# Reading a nanobody's interface with thioredoxin

The target is a bacterial thioredoxin, a small protein that reduces disulfide bonds.

Target sequence: MSNTVKVTDDTFKAEVLESDVPVIVDFWATWCGPCLQIAPILEELAGEYAGKVKIAKLDSDENPAITAAYGVVSIPTLNFYSGGELVKSIVGGRPKRILVEEIDALLS

Starting nanobody: QVQLQESGGGLVQPGGSLRLSCAASGSIEKILAMGWYRQAPGKQREQVATIKSDGSIKYADSVKGRFTISRDNAKNTVYLQMNSLKPEDTAVYYCNAYYTATAYGVRISWGQGTQVTVSS

Structure prediction before any mutation:
Amino acid sequence: MSNTVKVTDDTFKAEVLESDVPVIVDFWATWCGPCLQIAPILEELAGEYAGKVKIAKLDSDENPAITAAYGVVSIPTLNFYSGGELVKSIVGGRPKRILVEEIDALLS
Amino acid sequence: QVQLQESGGGLVQPGGSLRLSCAASGSIEKILAMGWYRQAPGKQREQVATIKSDGSIKYADSVKGRFTISRDNAKNTVYLQMNSLKPEDTAVYYCNAYYTATAYGVRISWGQGTQVTVSS
Repeated sequence: MSNTVKVTDDTFKAEVLESDVPVIVDFWATWCGPCLQIAPILEELAGEYAGKVKIAKLDSDENPAITAAYGVVSIPTLNFYSGGELVKSIVGGRPKRILVEEIDALLS
Repeated sequence: QVQLQESGGGLVQPGGSLRLSCAASGSIEKILAMGWYRQAPGKQREQVATIKSDGSIKYADSVKGRFTISRDNAKNTVYLQMNSLKPEDTAVYYCNAYYTATAYGVRISWGQGTQVTVSS
């Protein structure tokens, strides 16, 4: 059972921009080692912040429109959306402690 | 950083063929994937064909059987052979490459695009 939500170029508006809670979008790919290393951390956080934050995953290889629209040129990238707007971008993998700090700041 | 040079676009009649090339250059540790994408006027950019370093290939359904992606690893070059071209294949075709740059991330580079026009 996965706590994260798959999003695509076609579902991004509804699942991310129109969400009633803040959304963190993980831009990743199946062959990206650093992306795979943070995936378990994102699953833990999605469970721990359920109802407060949605954590979404967008495969950058399969979804070039949104990837290009937000200028993503390095993966993993975590984009934080609130109220339909991008409010923060974290490029590269981070330990769980750092991501908790960033999520808590977003919710404060 | 990695630069991508596309070539091979142009004007062609329906039913015709074109071969696109995309060469990657610059400071490259390892290319993990290269691909072709396209964007028609008023449409979103879409995946056409990708080839990964392990040789696995993926095609969009709309081009299967007509387009063939291939790679020359010695030249860091990917090709797209486009046969049986249709007016709906008209678009700007973009090449991209995914490559390792740090232990914490994988970089994505895009080419500037090459126009393909299928019209009589």

Numbering runs sequentially along each chain, without an antibody scheme. All structures and binding outcomes here are computed estimates, and none has been measured.

The starting nanobody surrounds the target's Trp31 with Leu32 and Ala33 from CDR1, Lys52 from CDR2, and Tyr98 and Val106 from CDR3. Its CDR3 backbone pairs with target Val73, Ile75 and Gly93, while framework residues meet the target from Asp61 to Ala65. This is our first working design, and each mutant is built on, and compared with, the working design of the moment.

## CDR3 and the surface around target Trp31 and Asp61

Problem: How does predicted binding shift, if at all, with Ala103 to Pro and Tyr104 to His in CDR3?

Solution: It hardly shifts, so neither is kept. Position 103 only grazes target Pro34 either way. His104 preserves the hydrogen bond to target Gly93, a backbone interaction that needs no particular side chain. Binder Lys52 loses its bond to target Thr30 without evident cost.

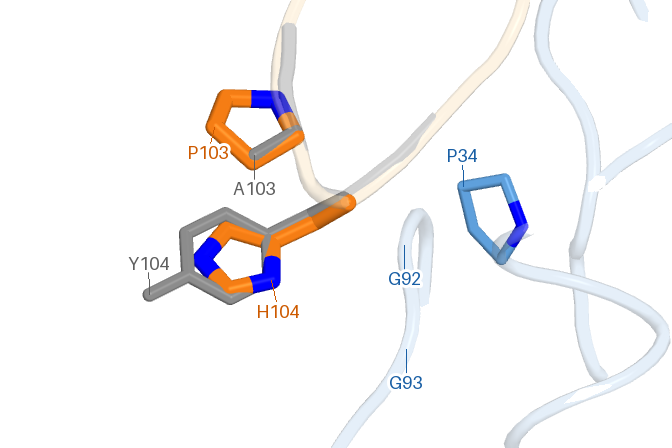
Ala103 to Pro and Tyr104 to His near target Pro34, Gly92 and Gly93, with old side chains gray, new ones orange and target residues blue. Dashes in these pictures mark polar contacts in a single prediction; the description keeps to bonds found in a majority of the models.

Problem: Do Lys52 to Phe and Tyr98 to Ile improve predicted binding?

Solution: No, they bring a large regression. Both original residues lie against target Trp31, with Lys52 hydrogen bonding to target Thr30 and Tyr98 to target Ser60. The mutant cannot be placed reliably, so we have no new contacts to read and cannot apportion blame.

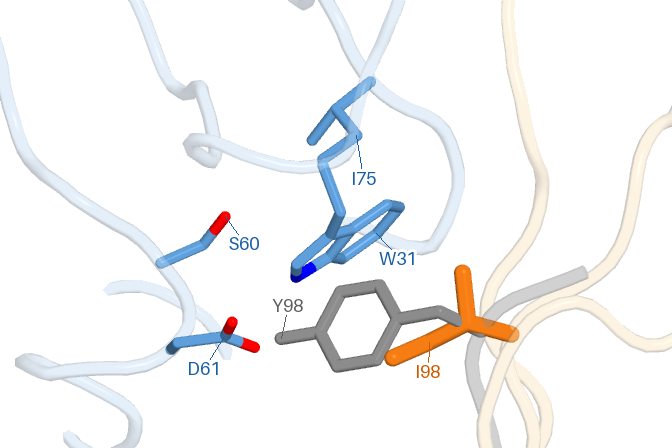
Tyr98 to Ile near target Trp31, Ser60, Asp61 and Ile75.

Problem: True or false: Tyr98 to Trp with Ile108 to Pro, both in CDR3, changes modelled binding very little.

Solution: False; modelled binding deteriorates. Trp98 still meets target Trp31 and Ile75 but trades hydrogen bonds to target Ser60 for packing. Pro108 touches target Val73 without isoleucine's backbone bond to it. Proline has no amide hydrogen to donate, which may explain the decline.

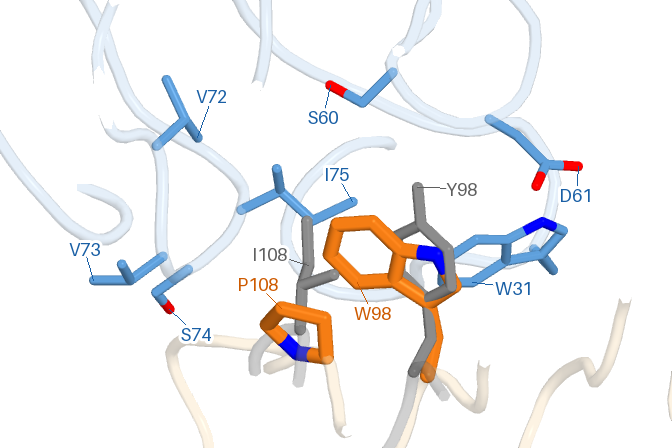
Tyr98 to Trp and Ile108 to Pro near target Trp31, Ser60, Val73 and Ile75.

Problem: Suppose we claim that Tyr98 to Arg leaves predicted binding about equal. Is that true?

Solution: No, the mutant is predicted to bind worse. Arginine keeps contact with target Trp31 and forms a salt bridge with Asp61, but abandons Ile75 and Ser60. Binder Tyr37, Gln47 and Lys52 also lose hydrogen bonds. The charge pair apparently cannot repay these losses.

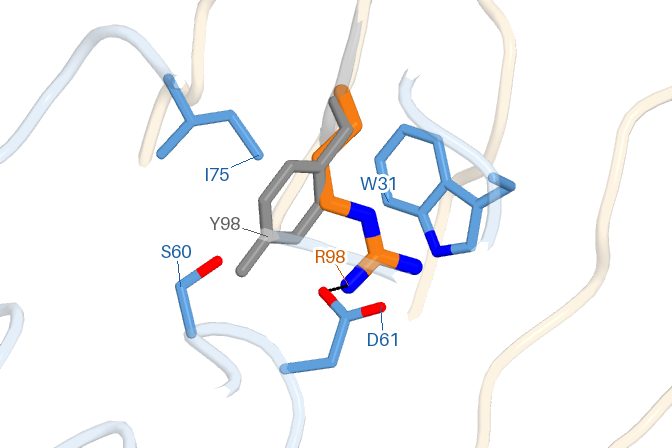
Tyr98 to Arg near target Trp31, Ser60, Asp61 and Ile75.

Problem: Which way, if any, does computed binding move with Thr50 to Ala in CDR2 and Lys58 to Leu in the framework?

Solution: It moves downward. Thr50 only brushes target Asp61, whereas Lys58 forms a salt bridge with target Glu62, and neither replacement holds a lasting contact. The missing charge is the likelier cause, though binder Gln47 also loses its bond to the target's Asp61 backbone.

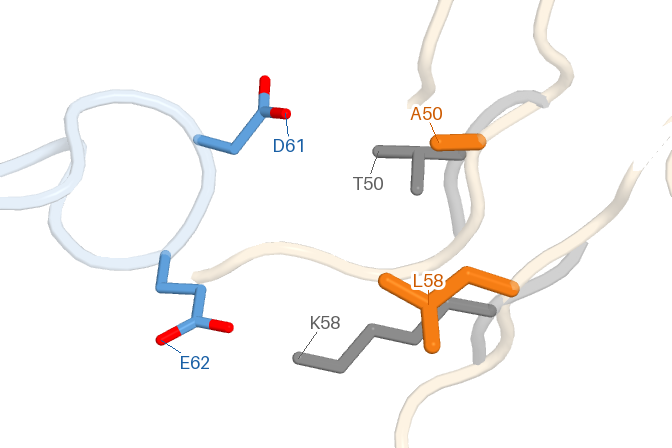
Thr50 to Ala and Lys58 to Leu beside target Asp61 and Glu62.

Problem: Is Tyr98 to Arg with Tyr104 to Leu an improvement?

Solution: No, predicted binding regresses. Leu104 keeps the backbone bond to target Gly93, and this time Arg98 holds target Ser60 while pairing with Asp61. Yet its packing against target Ile75 disappears again, as do hydrogen bonds from binder Tyr37, Gln47 and Lys52. Preserving the Ser60 bonds seems insufficient.

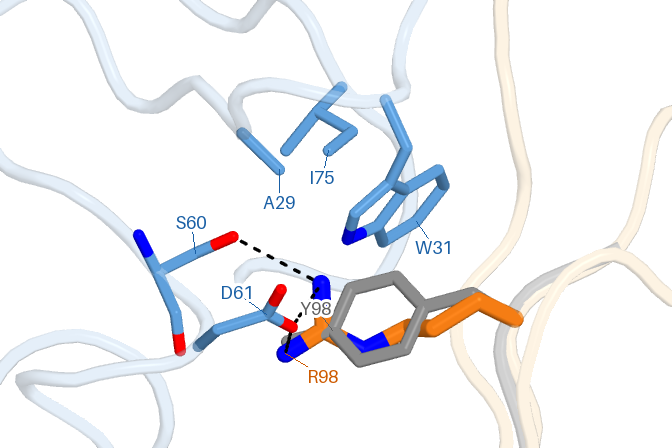
Tyr98 to Arg among target Ala29, Trp31, Ser60, Asp61 and Ile75.

Problem: True or false: Lys52 to Thr with Tyr98 to Trp makes little difference.

Solution: False; predicted binding improves, and both join the working design. Thr52 stays against target Trp31, and Trp98 lies against target Trp31, Ser60 and Ile75. Their predecessors' hydrogen bonds go, but binder Tyr37 and Gln47 gain packing on target Asp61 and Glu62, respectively. A closer fit may outweigh the lost bonds, though neither mutation earns the credit alone.

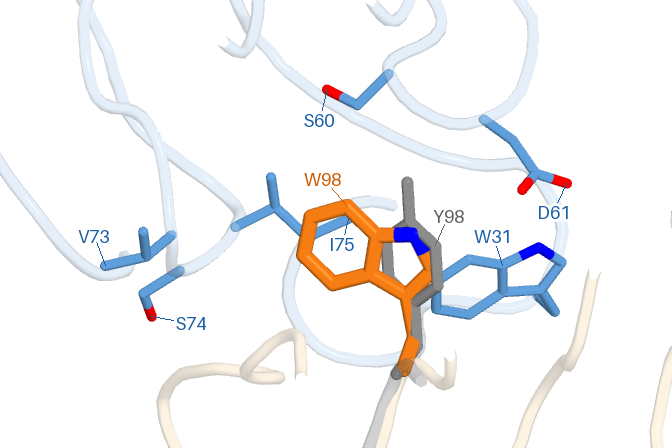
Tyr98 to Trp among target Trp31, Ser60, Asp61 and Ile75.

## The CDR3 backbone and the neighbouring loops

Problem: The claim is that Tyr104 to Gly with Gly105 to Lys matches the working design. Does it hold?

Solution: No, predicted binding is far worse. The nanobody sits differently: position 104 loses its bond to target Gly93, and Lys105 forms a salt bridge with target Glu85, outside the original site. Gly105 lies near target Pro34, Ile75 and Pro76, a nonpolar patch that may reject a charge.

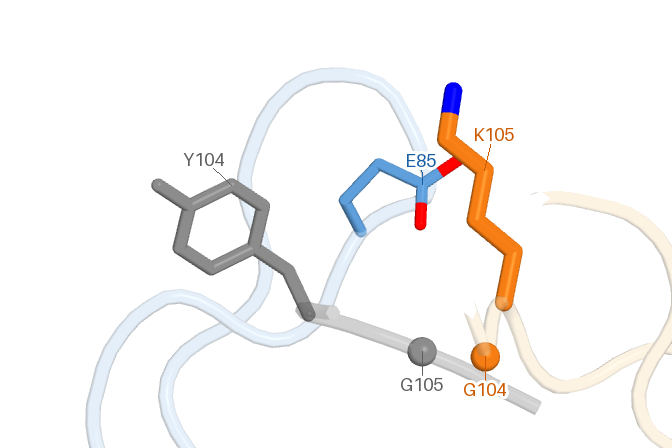
Tyr104 to Gly and Gly105 to Lys with target Glu85, the old binder laid onto the new pose.

Problem: How does computed binding respond to Leu32 to Asn in CDR1 with Lys58 to Gln?

Solution: It falls. Asn32 still meets target Trp31 but offers the ring a more polar partner. Gln58 reduces the salt bridge with target Glu62 to a hydrogen bond, and binder Tyr37 loses a bond to target Asp61. Either mutation could be responsible.

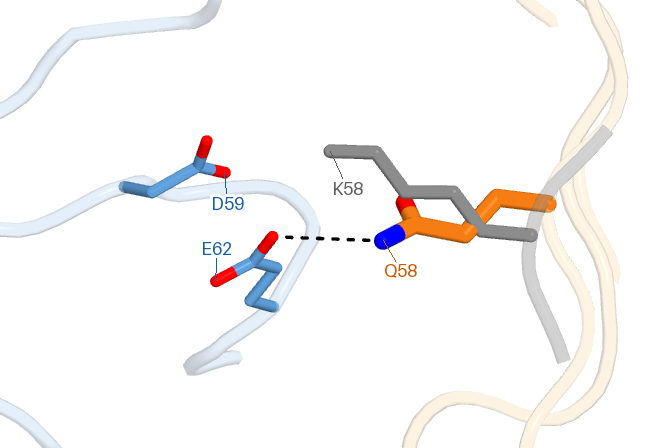
Lys58 to Gln beside target Asp59 and Glu62.

Problem: Does Ala103 to Pro with Ile108 to Met improve predicted binding?

Solution: Yes, and both are carried forward. The contacts do not explain why: Pro103 still skims target Pro34, and Met108 retains the packing and backbone bond at target Val73. Flexible methionine might fit better, or proline might steady the loop.

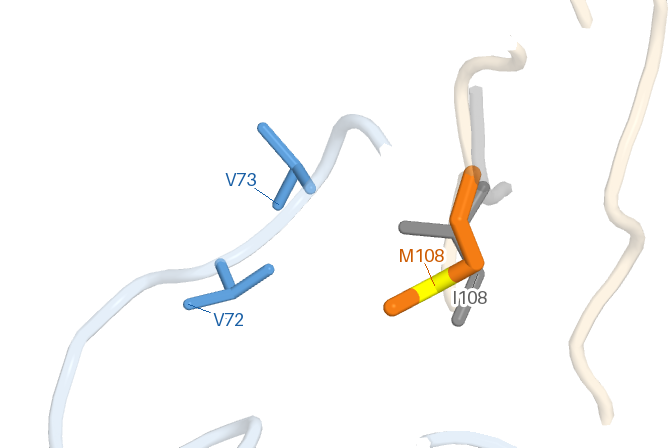
Ile108 to Met beside target Val72 and Val73.

Problem: True or false: Thr52 to Val barely alters modelled binding.

Solution: True, so Thr52 stays. Both side chains rest on target Trp31, and binder Arg107 picks up contact with target Val73. Valine has nearly threonine's shape, suggesting that the hydroxyl is dispensable here.

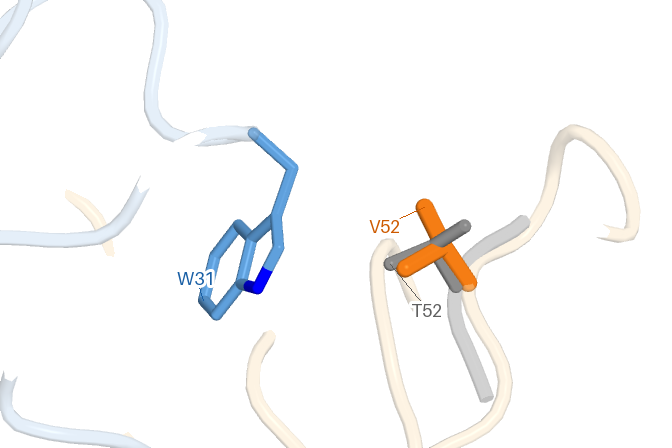
Thr52 to Val beside target Trp31.

Problem: Can we claim that Leu32 to Phe with Ala33 to Leu binds about as well as the working design?

Solution: No, it is predicted to bind worse. Both larger CDR1 residues still touch target Trp31, but binder Thr52 loses that contact and Tyr37 loses a hydrogen bond to target Asp61. The added bulk may push its neighbours out of place.

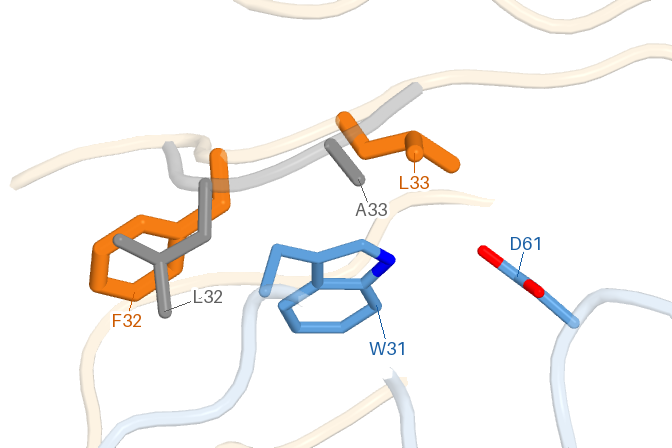
Leu32 to Phe and Ala33 to Leu near target Trp31 and Asp61.

Problem: What shift, if any, follows Gly105 to Tyr with Val106 to Gly?

Solution: Predicted binding drops sharply. Tyr105 gains packing against target Ser74 and Val91. Gly106 keeps the backbone bond to target Ile75 but loses the contact with Trp31 and the bond to Ser74. Removing valine plausibly leaves a gap and loosens the loop, although tyrosine may also be too large.

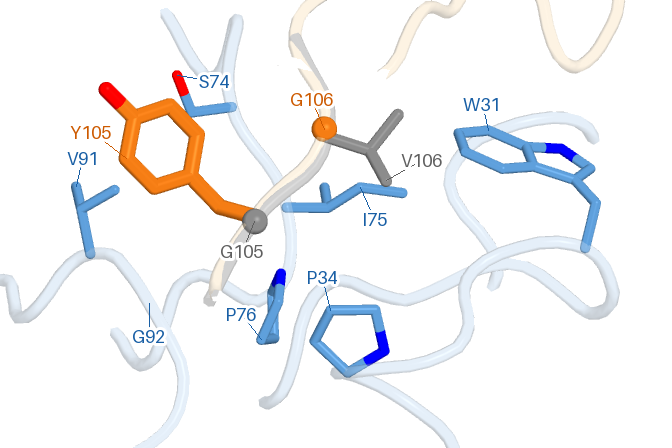
Gly105 to Tyr and Val106 to Gly among target Trp31, Ser74, Ile75 and Val91.

Problem: Is Thr52 to His an improvement?

Solution: No, it is a predicted regression. Histidine meets target Trp31 just as threonine does, so the contacts offer no explanation. Since valine is tolerated, we may infer a preference for compact side chains.

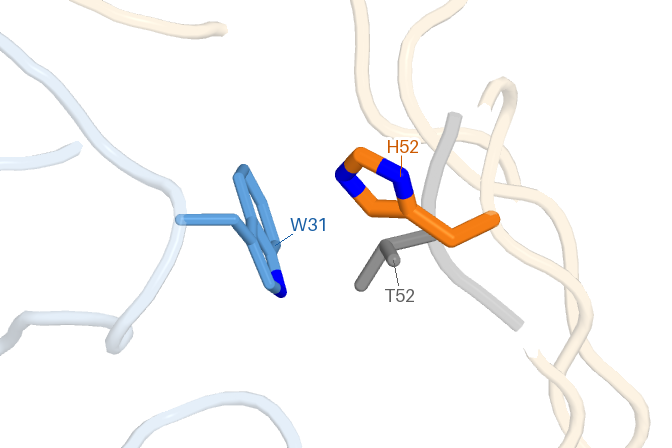
Thr52 to His beside target Trp31.

Problem: True or false: Thr50 to Val with Arg107 to Asn in CDR3 has little effect on computed binding.

Solution: True, and neither is adopted. Position 50 remains at the fringe of target Asp61. Asn107 hydrogen bonds to target Ser74, which arginine only brushes, but binder Val106 loses its own bond to that serine. The changes may simply cancel.

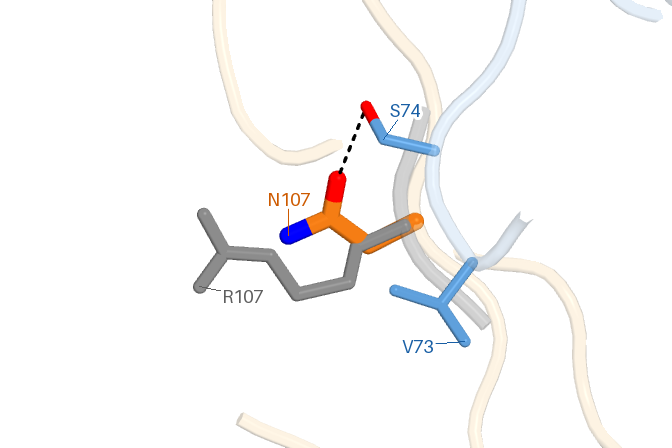
Arg107 to Asn beside target Val73 and Ser74.

Problem: Suppose Thr52 to Arg with Trp98 to Tyr is said to equal the working design. True or false?

Solution: False; it is predicted to bind far worse. Both positions still touch target Trp31, but Tyr98 lacks the packing on target Ser60 and the hydrogen bond to Asp61 that tryptophan makes in the working design. This roughly reverses the earlier gain, again pairing a long, positive residue with the smaller ring.

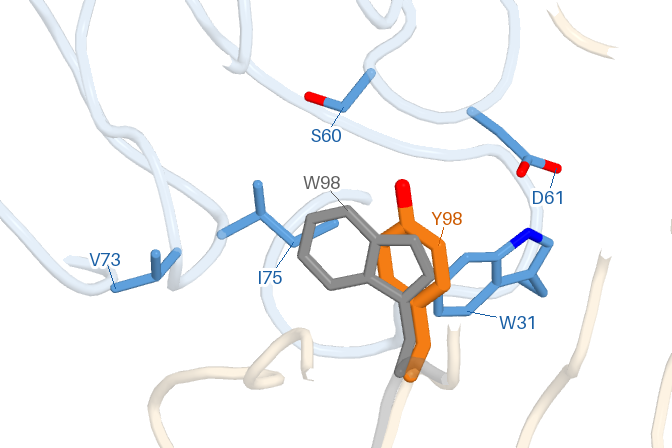
Trp98 to Tyr among target Trp31, Ser60, Asp61 and Ile75.

## CDR3 along the target's Val72 to Pro76 loop

Problem: How does predicted binding shift, if at all, with Gly105 to Ile?

Solution: It shifts upward, and Ile105 enters the working design. Where glycine scarcely reaches the target, isoleucine lies against its Ser74 and Val91. Binder Val106 loses its bond to target Ser74 but gains packing on Pro34 and Ile75. A branched hydrocarbon seems to fill unused space. Tyrosine reaches the same surface, but its mutant also lacks Val106.

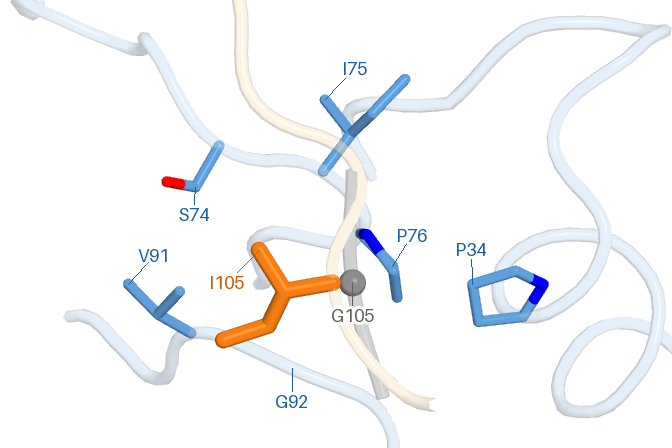
Gly105 to Ile among target Pro34, Ser74, Ile75 and Val91.

Problem: Does Tyr104 to Glu improve matters?

Solution: No; predicted binding is neither better nor worse, and Tyr104 remains. In this design either residue only skims the target around Pro34 and Gly93, so the side chain probably contributes little.

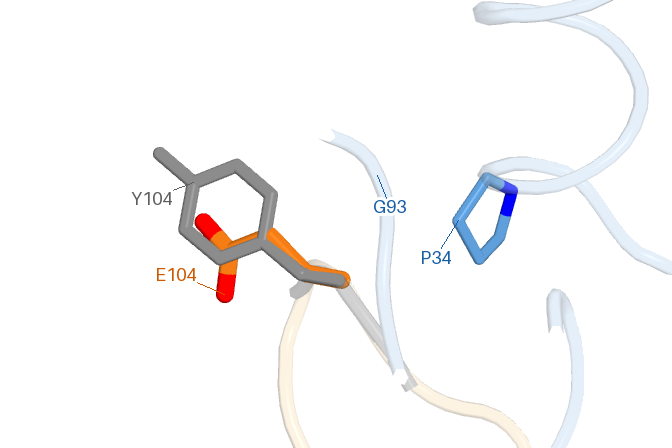
Tyr104 to Glu near target Pro34 and Gly93.

Problem: True or false: Met108 to Phe changes modelled binding very little.

Solution: False; modelled binding deteriorates. Phenylalanine keeps the packing and backbone bond at target Val73 and also reaches Thr67 and Val72. At target Asp61, binder Thr50 gains contact while Gln47 loses its hydrogen bond. The rigid ring may nudge the nanobody aside, so more contact need not mean a better fit.

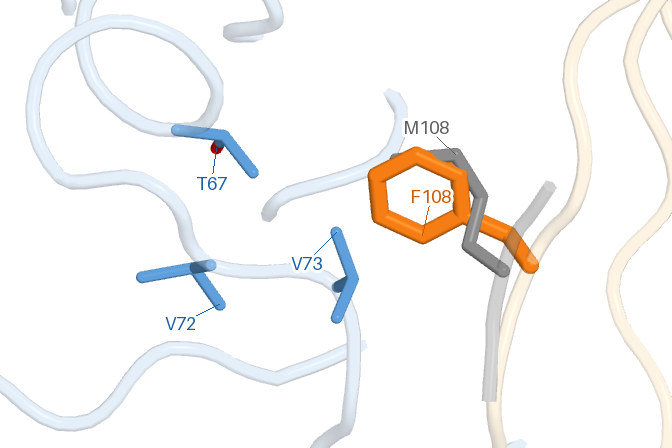
Met108 to Phe beside target Thr67, Val72 and Val73.

## The whole interface

The best design carries Lys52 to Thr, Tyr98 to Trp, Ala103 to Pro, Gly105 to Ile and Ile108 to Met. It is predicted to bind far better than the start, with a confidently modelled interface.

Final sequence: QVQLQESGGGLVQPGGSLRLSCAASGSIEKILAMGWYRQAPGKQREQVATITSDGSIKYADSVKGRFTISRDNAKNTVYLQMNSLKPEDTAVYYCNAWYTATPYIVRMSWGQGTQVTVSS

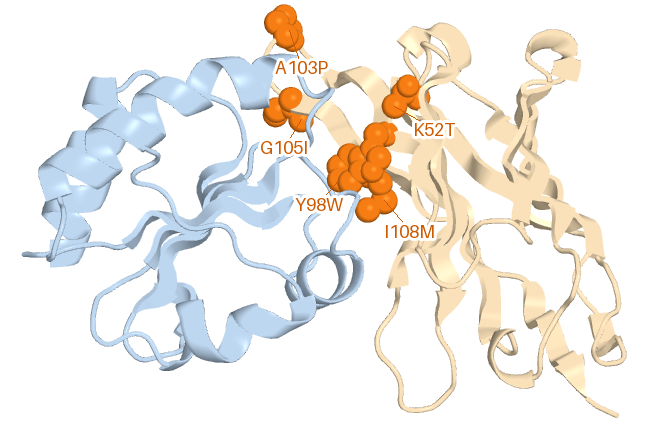
The final complex, with the target pale blue, the binder pale orange and the mutated side chains as orange spheres.

What does this thioredoxin want? Around its Trp31, the predictions favor a binder with Trp98 alongside a compact threonine or valine at 52, and with Leu32 and Ala33 retained. In CDR3 they favor nonaromatic, hydrophobic side chains: Ile105 against target Ser74 and Val91, and Val106 and Met108 pairing their backbones with target Ile75 and Val73. The framework supplies the polar partners, with Tyr37 and Gln47 bonding to target Asp61 and a positive Lys58 facing target Glu62. Binder positions 50, 104 and 107 appear more forgiving.

The predictions disfavor arginine at binder position 98, histidine at 52 and phenylalanine at 108. Less certainly, because these mutations come in pairs, they argue against proline at 108, lysine at 105, glycine at 106, extra bulk in CDR1 and removing the charge at 58.